# Designing a minibinder for Endonuclease III

The target is Endonuclease III from Rickettsia prowazekii.

Target sequence: MQAQIMNKIFEIFSKNNPKPQTELIYKNDFTLLVAVILSARATDISVNLATKHLFETYNTPEKFLELGEEGLKKYIKSIGLFNSKAKNIIALCQILIKNYQTSIPNNFKELVKLPGVGRKTANVVLNCLFAMPTMAVDTHVFRVSKRIGLAKGNTAAIVEKELLQIIDEKWLTYAHHWLILHGRYICKARKPGCNICPIKEYCEYYINTFSS

Starting binder: QFNLSQEEAESFIARLYDILIDMIQQGKEDTPEFKRLMKEFKEYIKYYGQGEDLYSELMEYDQ

A model of the two together, with the target as the first chain:
Amino acid sequence: MQAQIMNKIFEIFSKNNPKPQTELIYKNDFTLLVAVILSARATDISVNLATKHLFETYNTPEKFLELGEEGLKKYIKSIGLFNSKAKNIIALCQILIKNYQTSIPNNFKELVKLPGVGRKTANVVLNCLFAMPTMAVDTHVFRVSKRIGLAKGNTAAIVEKELLQIIDEKWLTYAHHWLILHGRYICKARKPGCNICPIKEYCEYYINTFSS
Amino acid sequence: QFNLSQEEAESFIARLYDILIDMIQQGKEDTPEFKRLMKEFKEYIKYYGQGEDLYSELMEYDQ
């Protein structure tokens, strides 16, 4: 994709939503990390439903340890994979207190050492908490970036590399959230909303499907 | 074969989810194998009572 076309796409995203944000509910840095861990292989809707009341009372690693693994499970049992997530989050709380003075590490290497934190989770946390220009690739980012023509790869890892190379640095801090929100609300899997898509004139999928 | 513990069922559901996501990324969502695995995935979620949010996400790809 030509740099001029890429910039036009992100200029439109920026004009329509200058400060895109995560839709996960959180109270502080710790509850954001917990919310992102819970969102792995889950929906933001199911995470927000489970955590709305949890985070009102339990919003620090120390309070999570008081709640305990079994208490946490009762709050998050509607979230997929809740048994392993509860175990990992309680272990994570112990590590944050012992090794990080209860703070969230601000670098990729330390984040991926935490229980339940893989590459995608670490990149989301770095972006959301520390405004770093990371590119977490979930199902929405994967689908949208390939449809538009920003990426060609067949794995999340390859697509991440391609997006980091093609997207101008000035857009990267917000690009993850623009692409996620676009995929969630407009460029849907079964029936992409091309009729309301603000970037359809620059989209390879739209051009190839509706221009003959 | 619904004789798994909740923790064993959770592991199995996670593996099926990852396989199904990989098949979507490879463009295989219209294949008989994808449809068979989606059916198996749905049956496990229904029987063990967990993973409904994962199923809802994947239904966007099931035709």
């Amino acid at each position: 994709m030509q740099a001029q076309i890429m910039n036009k796409i992100f200029e439109i995203f920026s004009k329509n939503n200058p400060k895109p944000q995560t839709e996960l509910i959180y109270k502080n840095d710790f509850t954001l990390l917990v919310a992102v861990i819970l969102s792995a292989r889950a929906t933001d809707i199911s995470v927000n439903l489970a955590t709305k009341h949890l985070f009102e009372t339990y919003n620090t690693p120390e309070k999570f340890l008081e709640l305990g693994e079994e208490g946490l499970k009762k709050y998050i049992k509607s979230i997929g994979l809740f048994n392993s997530k509860a175990k990992n989050i309680i272990a994570l709380c112990q590590i944050l207190i012992k090794n990080y003075q209860t703070s969230i590490p601000n670098n990729f290497k330390e984040l991926v050492k935490l229980p339940g934190v893989g590459r995608k989770t670490a990149n989301v946390v770095l972006n959301c908490l520390f405004a770093m220009p990371t590119m977490a690739v979930d199902t929405h980012v994967f689908r949208v970036s390939k449809r538009i023509g920003l990426a060609k790869g067949n794995t999340a890892a390859i697509v991440e590399k391609e997006l980091l190379q093609i997207i101008d640095e000035k857009w990267l801090t917000y690009a993850h959230h623009w692409l996620i929100l676009h995929g969630r609300y407009i460029c849907k899997a079964r029936k992409p909303g091309c009729n309301i898509c603000p970037i359809k004139e620059y989209c390879e999928y739209y051009i190839n499907t509706f221009s003959s | 074969q619904f004789n798994l513990s909740q923790e064993e069922a959770e592991s199995f559901i996670a593996r099926l989810y990852d396989i199904l996501i990989d098949m979507i990324q490879q463009g295989k969502e219209d294949t008989p194998e994808f449809k068979r695995l989606m059916k198996e995935f749905k049956e496990y979620i229904k029987y063990y009572g967990q993973g409904e949010d994962l199923y809802s996400e994947l239904m966007e790809y099931d035709q």

Every structure and binding effect described here is computed rather than measured.

## Helix 3 and its flanking loops

Round 1. What does p.Gln50Thr do in the loop before the binder's helix 3?

Prediction: It comes out behind the starting design, our initial template. Gln50 rests against target Phe82, whereas threonine hydrogen-bonds to the backbone of target Leu81. That bond apparently cannot repay the contacts lost here and along helix 1.

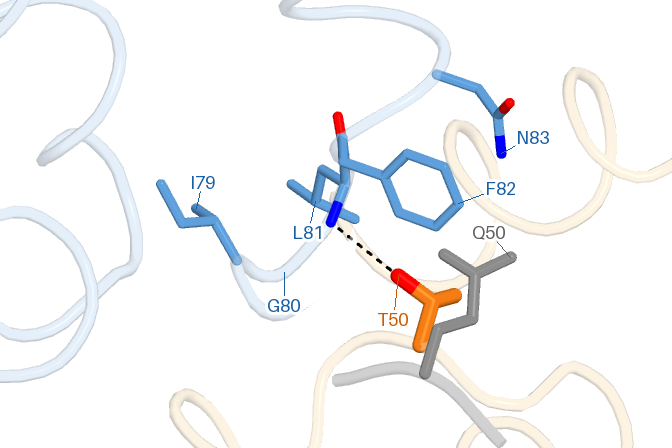
p.Gln50Thr near target Leu81 and Phe82, with the old side chain gray, the new one orange and target residues blue. Only one of the repeated predictions is pictured each time, with dashes for its possible hydrogen bonds; the text follows the consensus of the predictions, so the two can differ.

Round 2. How does p.Glu60Trp fare in helix 3?

Prediction: It is far inferior by the score. Glu60 only grazes target Ala189 and Arg190. Trp60 gains a backbone hydrogen bond to Arg190, but binder Gln26 and Gln50 lose contacts, suggesting that its bulk disturbs the fit.

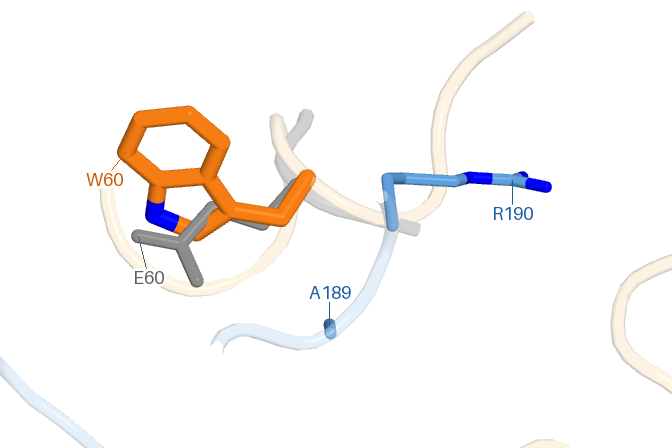
p.Glu60Trp beside target Ala189 and Arg190.

Round 3. And p.Asp62Trp, in the binder's tail?

Prediction: The complex is expected to be destabilized. Asp62 hardly reaches target Arg190, while Trp62 lies against it and adds a backbone hydrogen bond. Binder Gln26 and Gln50 again lose contacts, which may outweigh the local gain.

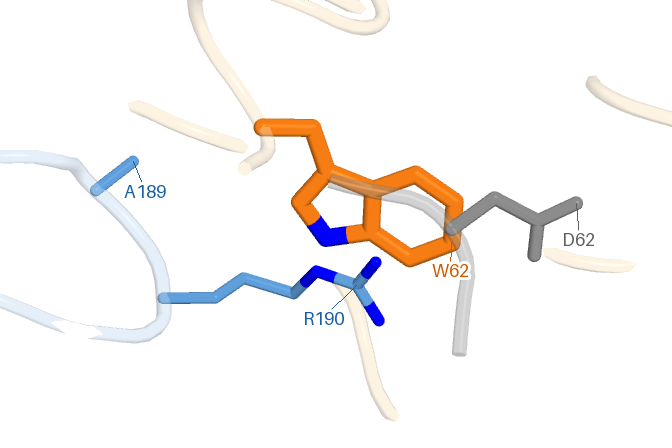
p.Asp62Trp near target Ala189 and Arg190, with the old binder laid onto the new pose.

Round 4. What follows from p.Leu54Phe in helix 3?

Prediction: The substitution is neutral. Phenylalanine keeps leucine's contacts with target Arg41 and Gly80 and adds Leu81. Nearby, binder Ser56 gains contacts as Asp53 loses some, plausibly an even trade.

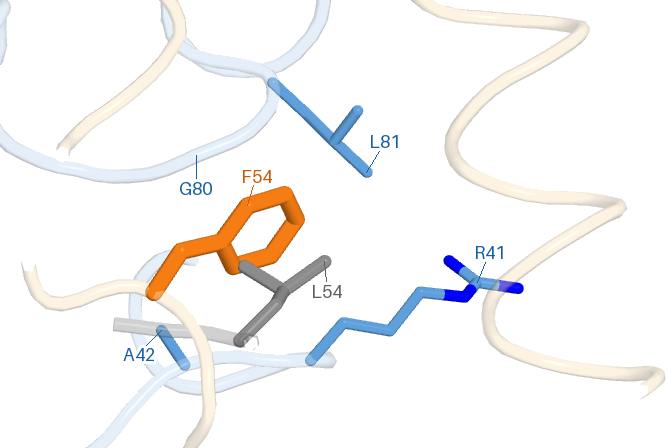
p.Leu54Phe among target Arg41, Gly80 and Leu81.

Round 5. What about p.Tyr61Val, at the end of that helix?

Prediction: This design comes out behind. Tyr61 hydrogen-bonds to target Arg143 and leans on Ala189. Valine, short and without a hydroxyl, meets only target Thr139, so lost reach is a likely cause.

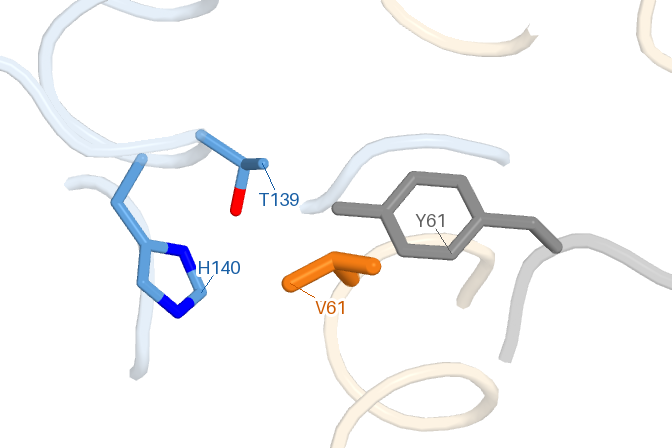
p.Tyr61Val near target Thr139 and His140, with the old binder superposed on the new pose.

## Helix 1

Round 6. How does the binder respond to p.Glu10Ser, early in helix 1?

Prediction: The substitution is strongly deleterious. Glu10 hydrogen-bonds to the backbone of target Phe82, Asn83 and Ser84, and to the latter two side chains. A carboxylate suits such clustered donors, and serine is probably too short to replace it. The altered binder cannot be placed reliably.

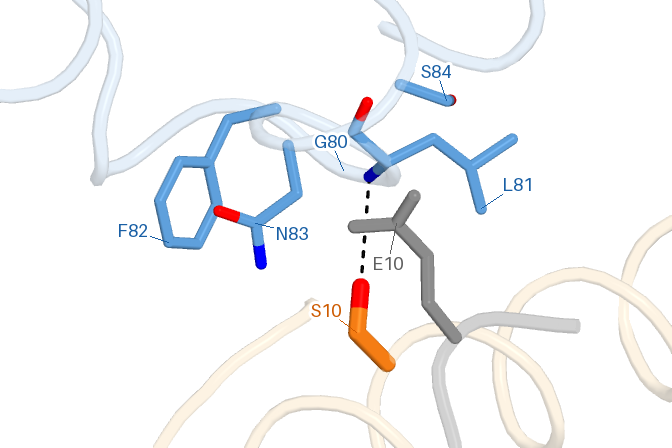
p.Glu10Ser beside target Phe82, Asn83 and Ser84.

Round 7. What happens with p.Tyr17Asp, midway along the helix?

Prediction: It comes out ahead and becomes the template. Tyrosine simply rests against target Arg41. Aspartate keeps that contact and adds a salt bridge, so charge pairing probably explains the gain.

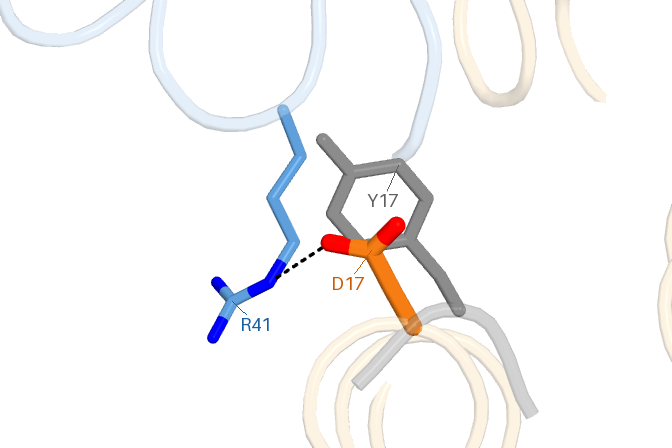
p.Tyr17Asp beside target Arg41.

## Across helices 1 and 3

Round 8. Does p.Leu54Met change anything in helix 3?

Prediction: It draws level with the template and is not kept. Both side chains touch target Gly80 and Leu81, a patch that seems to accept several hydrophobic shapes.

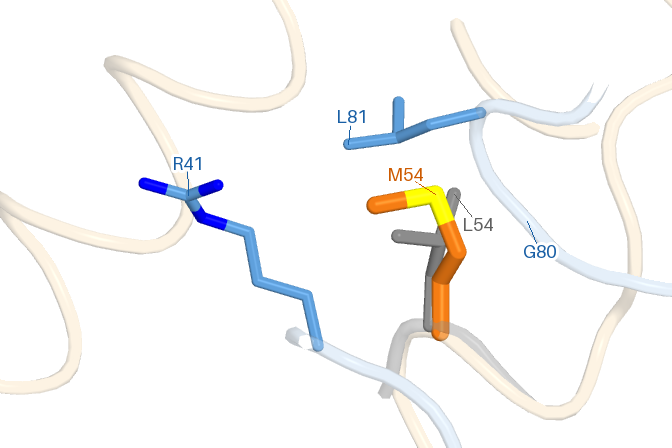
p.Leu54Met near target Arg41, Gly80 and Leu81.

Round 9. What if p.Asp17Tyr in helix 1 accompanies p.Leu54His in helix 3?

Prediction: Together they are neutral, and the template stays. Position 17 loses its salt bridge to target Arg41. His54 leaves target Leu81 for Ser78 and Ile79, hydrogen-bonding to the Ser78 backbone, which may offset that loss.

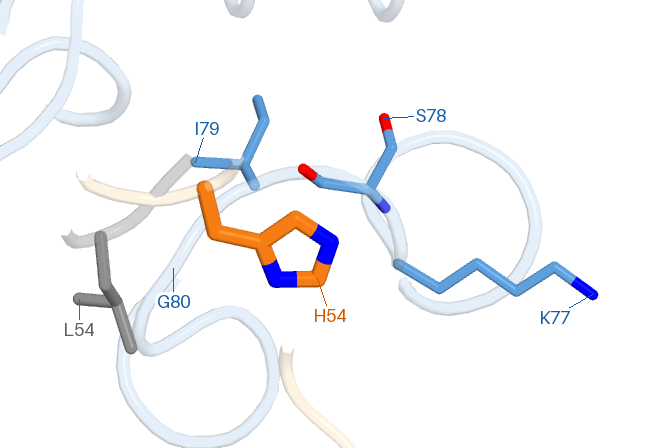
p.Leu54His near target Ser78, Ile79 and Gly80, with the old binder overlaid on the new pose.

Round 10. How do p.Glu60Tyr and p.Tyr61Met fare together in helix 3?

Prediction: The pair falls far behind. In the template, both positions touch target Ala189 and hydrogen-bond through their backbones to Arg190. The variant has no dependable modelled arrangement, so its contacts are unknown, and neither substitution can be blamed alone.

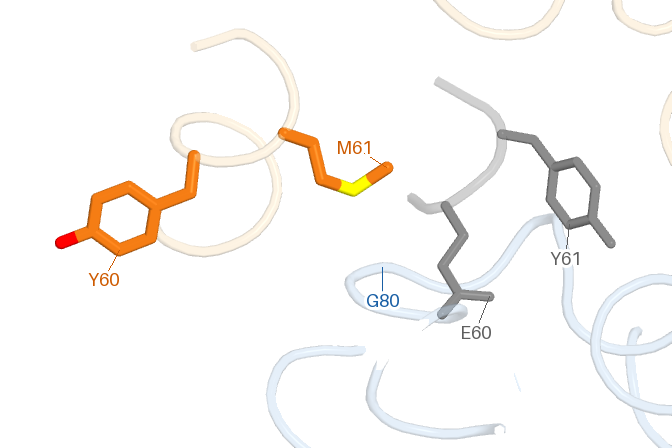
p.Glu60Tyr and p.Tyr61Met with target Gly80, the old binder laid onto the new pose.

Round 11. What comes of pairing p.Asp17Tyr with p.Ile21Glu in helix 1?

Prediction: This design is slightly superior by the score and becomes the template. Position 17 gives up its salt bridge to target Arg41, while Glu21 forms one with target Lys120 and retains isoleucine's contact with Thr139. With Tyr17 restored, Glu21 is the only difference from the starting binder, so the advance over that design belongs to it.

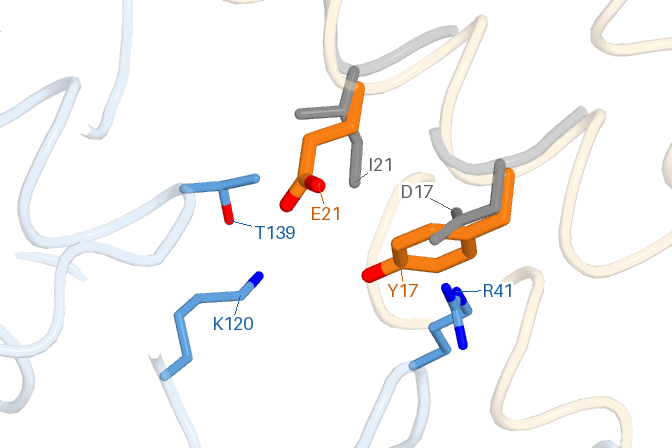
p.Ile21Glu and p.Asp17Tyr with target Arg41, Lys120 and Thr139.

Round 12. Where does p.Glu60Ala, in helix 3, leave the design?

Prediction: It ties with the template, which keeps Glu60. Glutamate only skims target Lys188 through Arg190, whereas alanine touches Thr139. Binder Glu21 loses its salt bridge, perhaps balanced by new contacts from Glu57 and Tyr61.

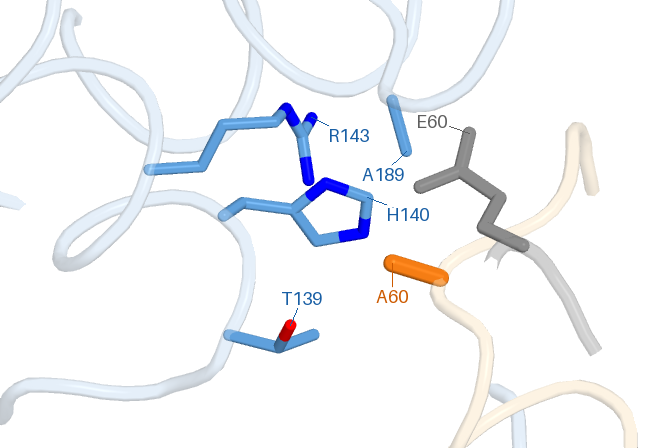
p.Glu60Ala near target Thr139 and Ala189, with the old binder superposed on the new pose.

Round 13. What is the effect of p.Glu21Gln in helix 1?

Prediction: It is expected to destabilize the complex greatly. Glutamine is similar in size but uncharged; it loses the salt bridge to target Lys120 and scarcely meets Thr139. Charge probably matters, although round 12 lost that bridge without penalty, so other losses along helix 1 may contribute.

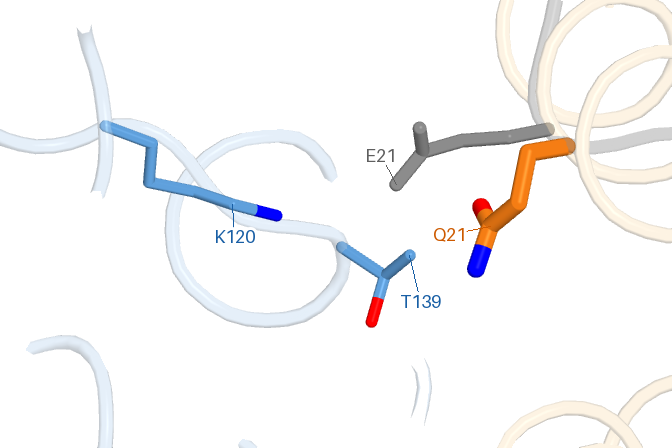
p.Glu21Gln beside target Lys120 and Thr139.

## The tail and the end of helix 1

Round 14. What does p.Asp62Gln do in the tail?

Prediction: It is slightly beneficial and joins the template. Where aspartate only brushes target Arg190, Gln62 hydrogen-bonds to it through its backbone. Binder Glu21 and Gln25 gain hydrogen bonds to target Thr139, while binder Glu57 and Tyr61 lose others, leaving the source of the gain uncertain.

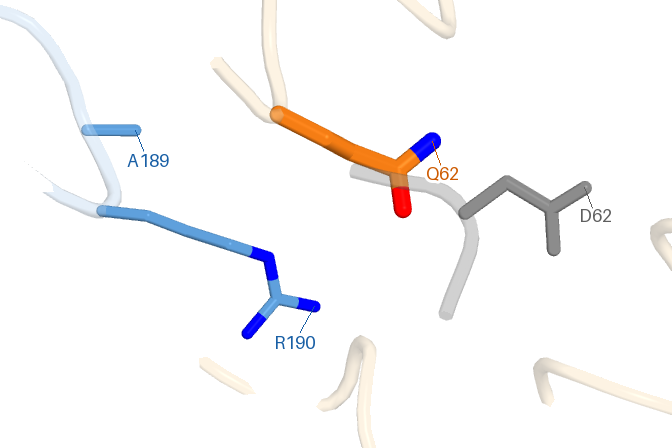
p.Asp62Gln near target Ala189 and Arg190, with the old binder overlaid on the new pose.

Round 15. How about p.Gln25Phe, late in helix 1?

Prediction: It comes out slightly ahead and is carried forward. Gln25 touches target Thr139 and Phe142, hydrogen-bonding to the former. Phenylalanine forfeits that bond but spreads across target Asp138, Thr139, Phe142 and Ala156. Broader packing probably helps, as may the hydrogen bonds regained by binder Glu57 and Tyr61.

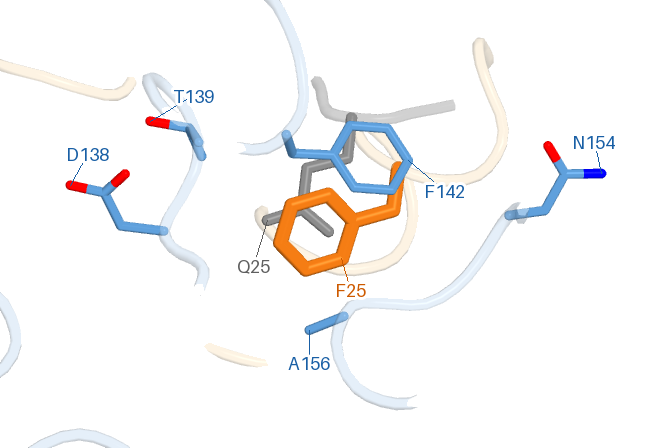
p.Gln25Phe among target Asp138, Thr139, Phe142 and Ala156.

Round 16. And p.Phe25His at the same site?

Prediction: Histidine is inferior by the score, so Phe25 stays. Of phenylalanine's partners, only target Phe142 remains, and binder Glu21 loses its salt bridge. A smaller, more polar ring seems to cover this surface less well.

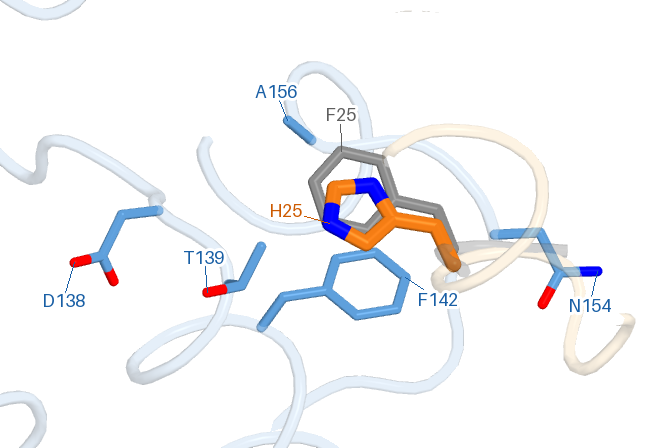
p.Phe25His among target Asp138, Thr139, Phe142 and Ala156.

## The whole interface

The best design overall comes from round 15 and carries p.Ile21Glu, p.Gln25Phe and p.Asp62Gln. It comes out far ahead of the starting binder in the prediction, with a confidently modelled interface.

Final binder: QFNLSQEEAESFIARLYDILEDMIFQGKEDTPEFKRLMKEFKEYIKYYGQGEDLYSELMEYQQ

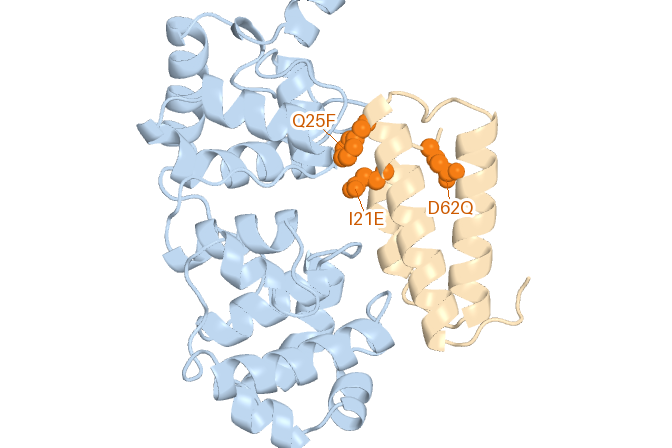
The final complex, with the target pale blue, the binder pale orange and side chains that differ from the start as orange spheres.

What does this target want from a binder? The predictions favor an acidic helix 1, with Glu10 against target Phe82 through Ser84, and Glu7, Asp18 and Glu21 paired with target Lys87, Arg41 and Lys120, respectively. Aspartate at 17 also helps, though it is untested alongside Glu21. At 25, they favor a broad, nonpolar ring beside target Phe142.

In helix 3, binder Asp53 and Glu57 hydrogen-bond to target Ser46 and His140, respectively, while position 54 tolerates leucine, methionine or phenylalanine. The predictions prefer tyrosine's reach to valine at 61, and glutamine at loop positions 50 and 62. They discourage serine at 10, glutamine at 21, histidine at 25, tryptophan at 60 or 62, and Tyr60 combined with Met61.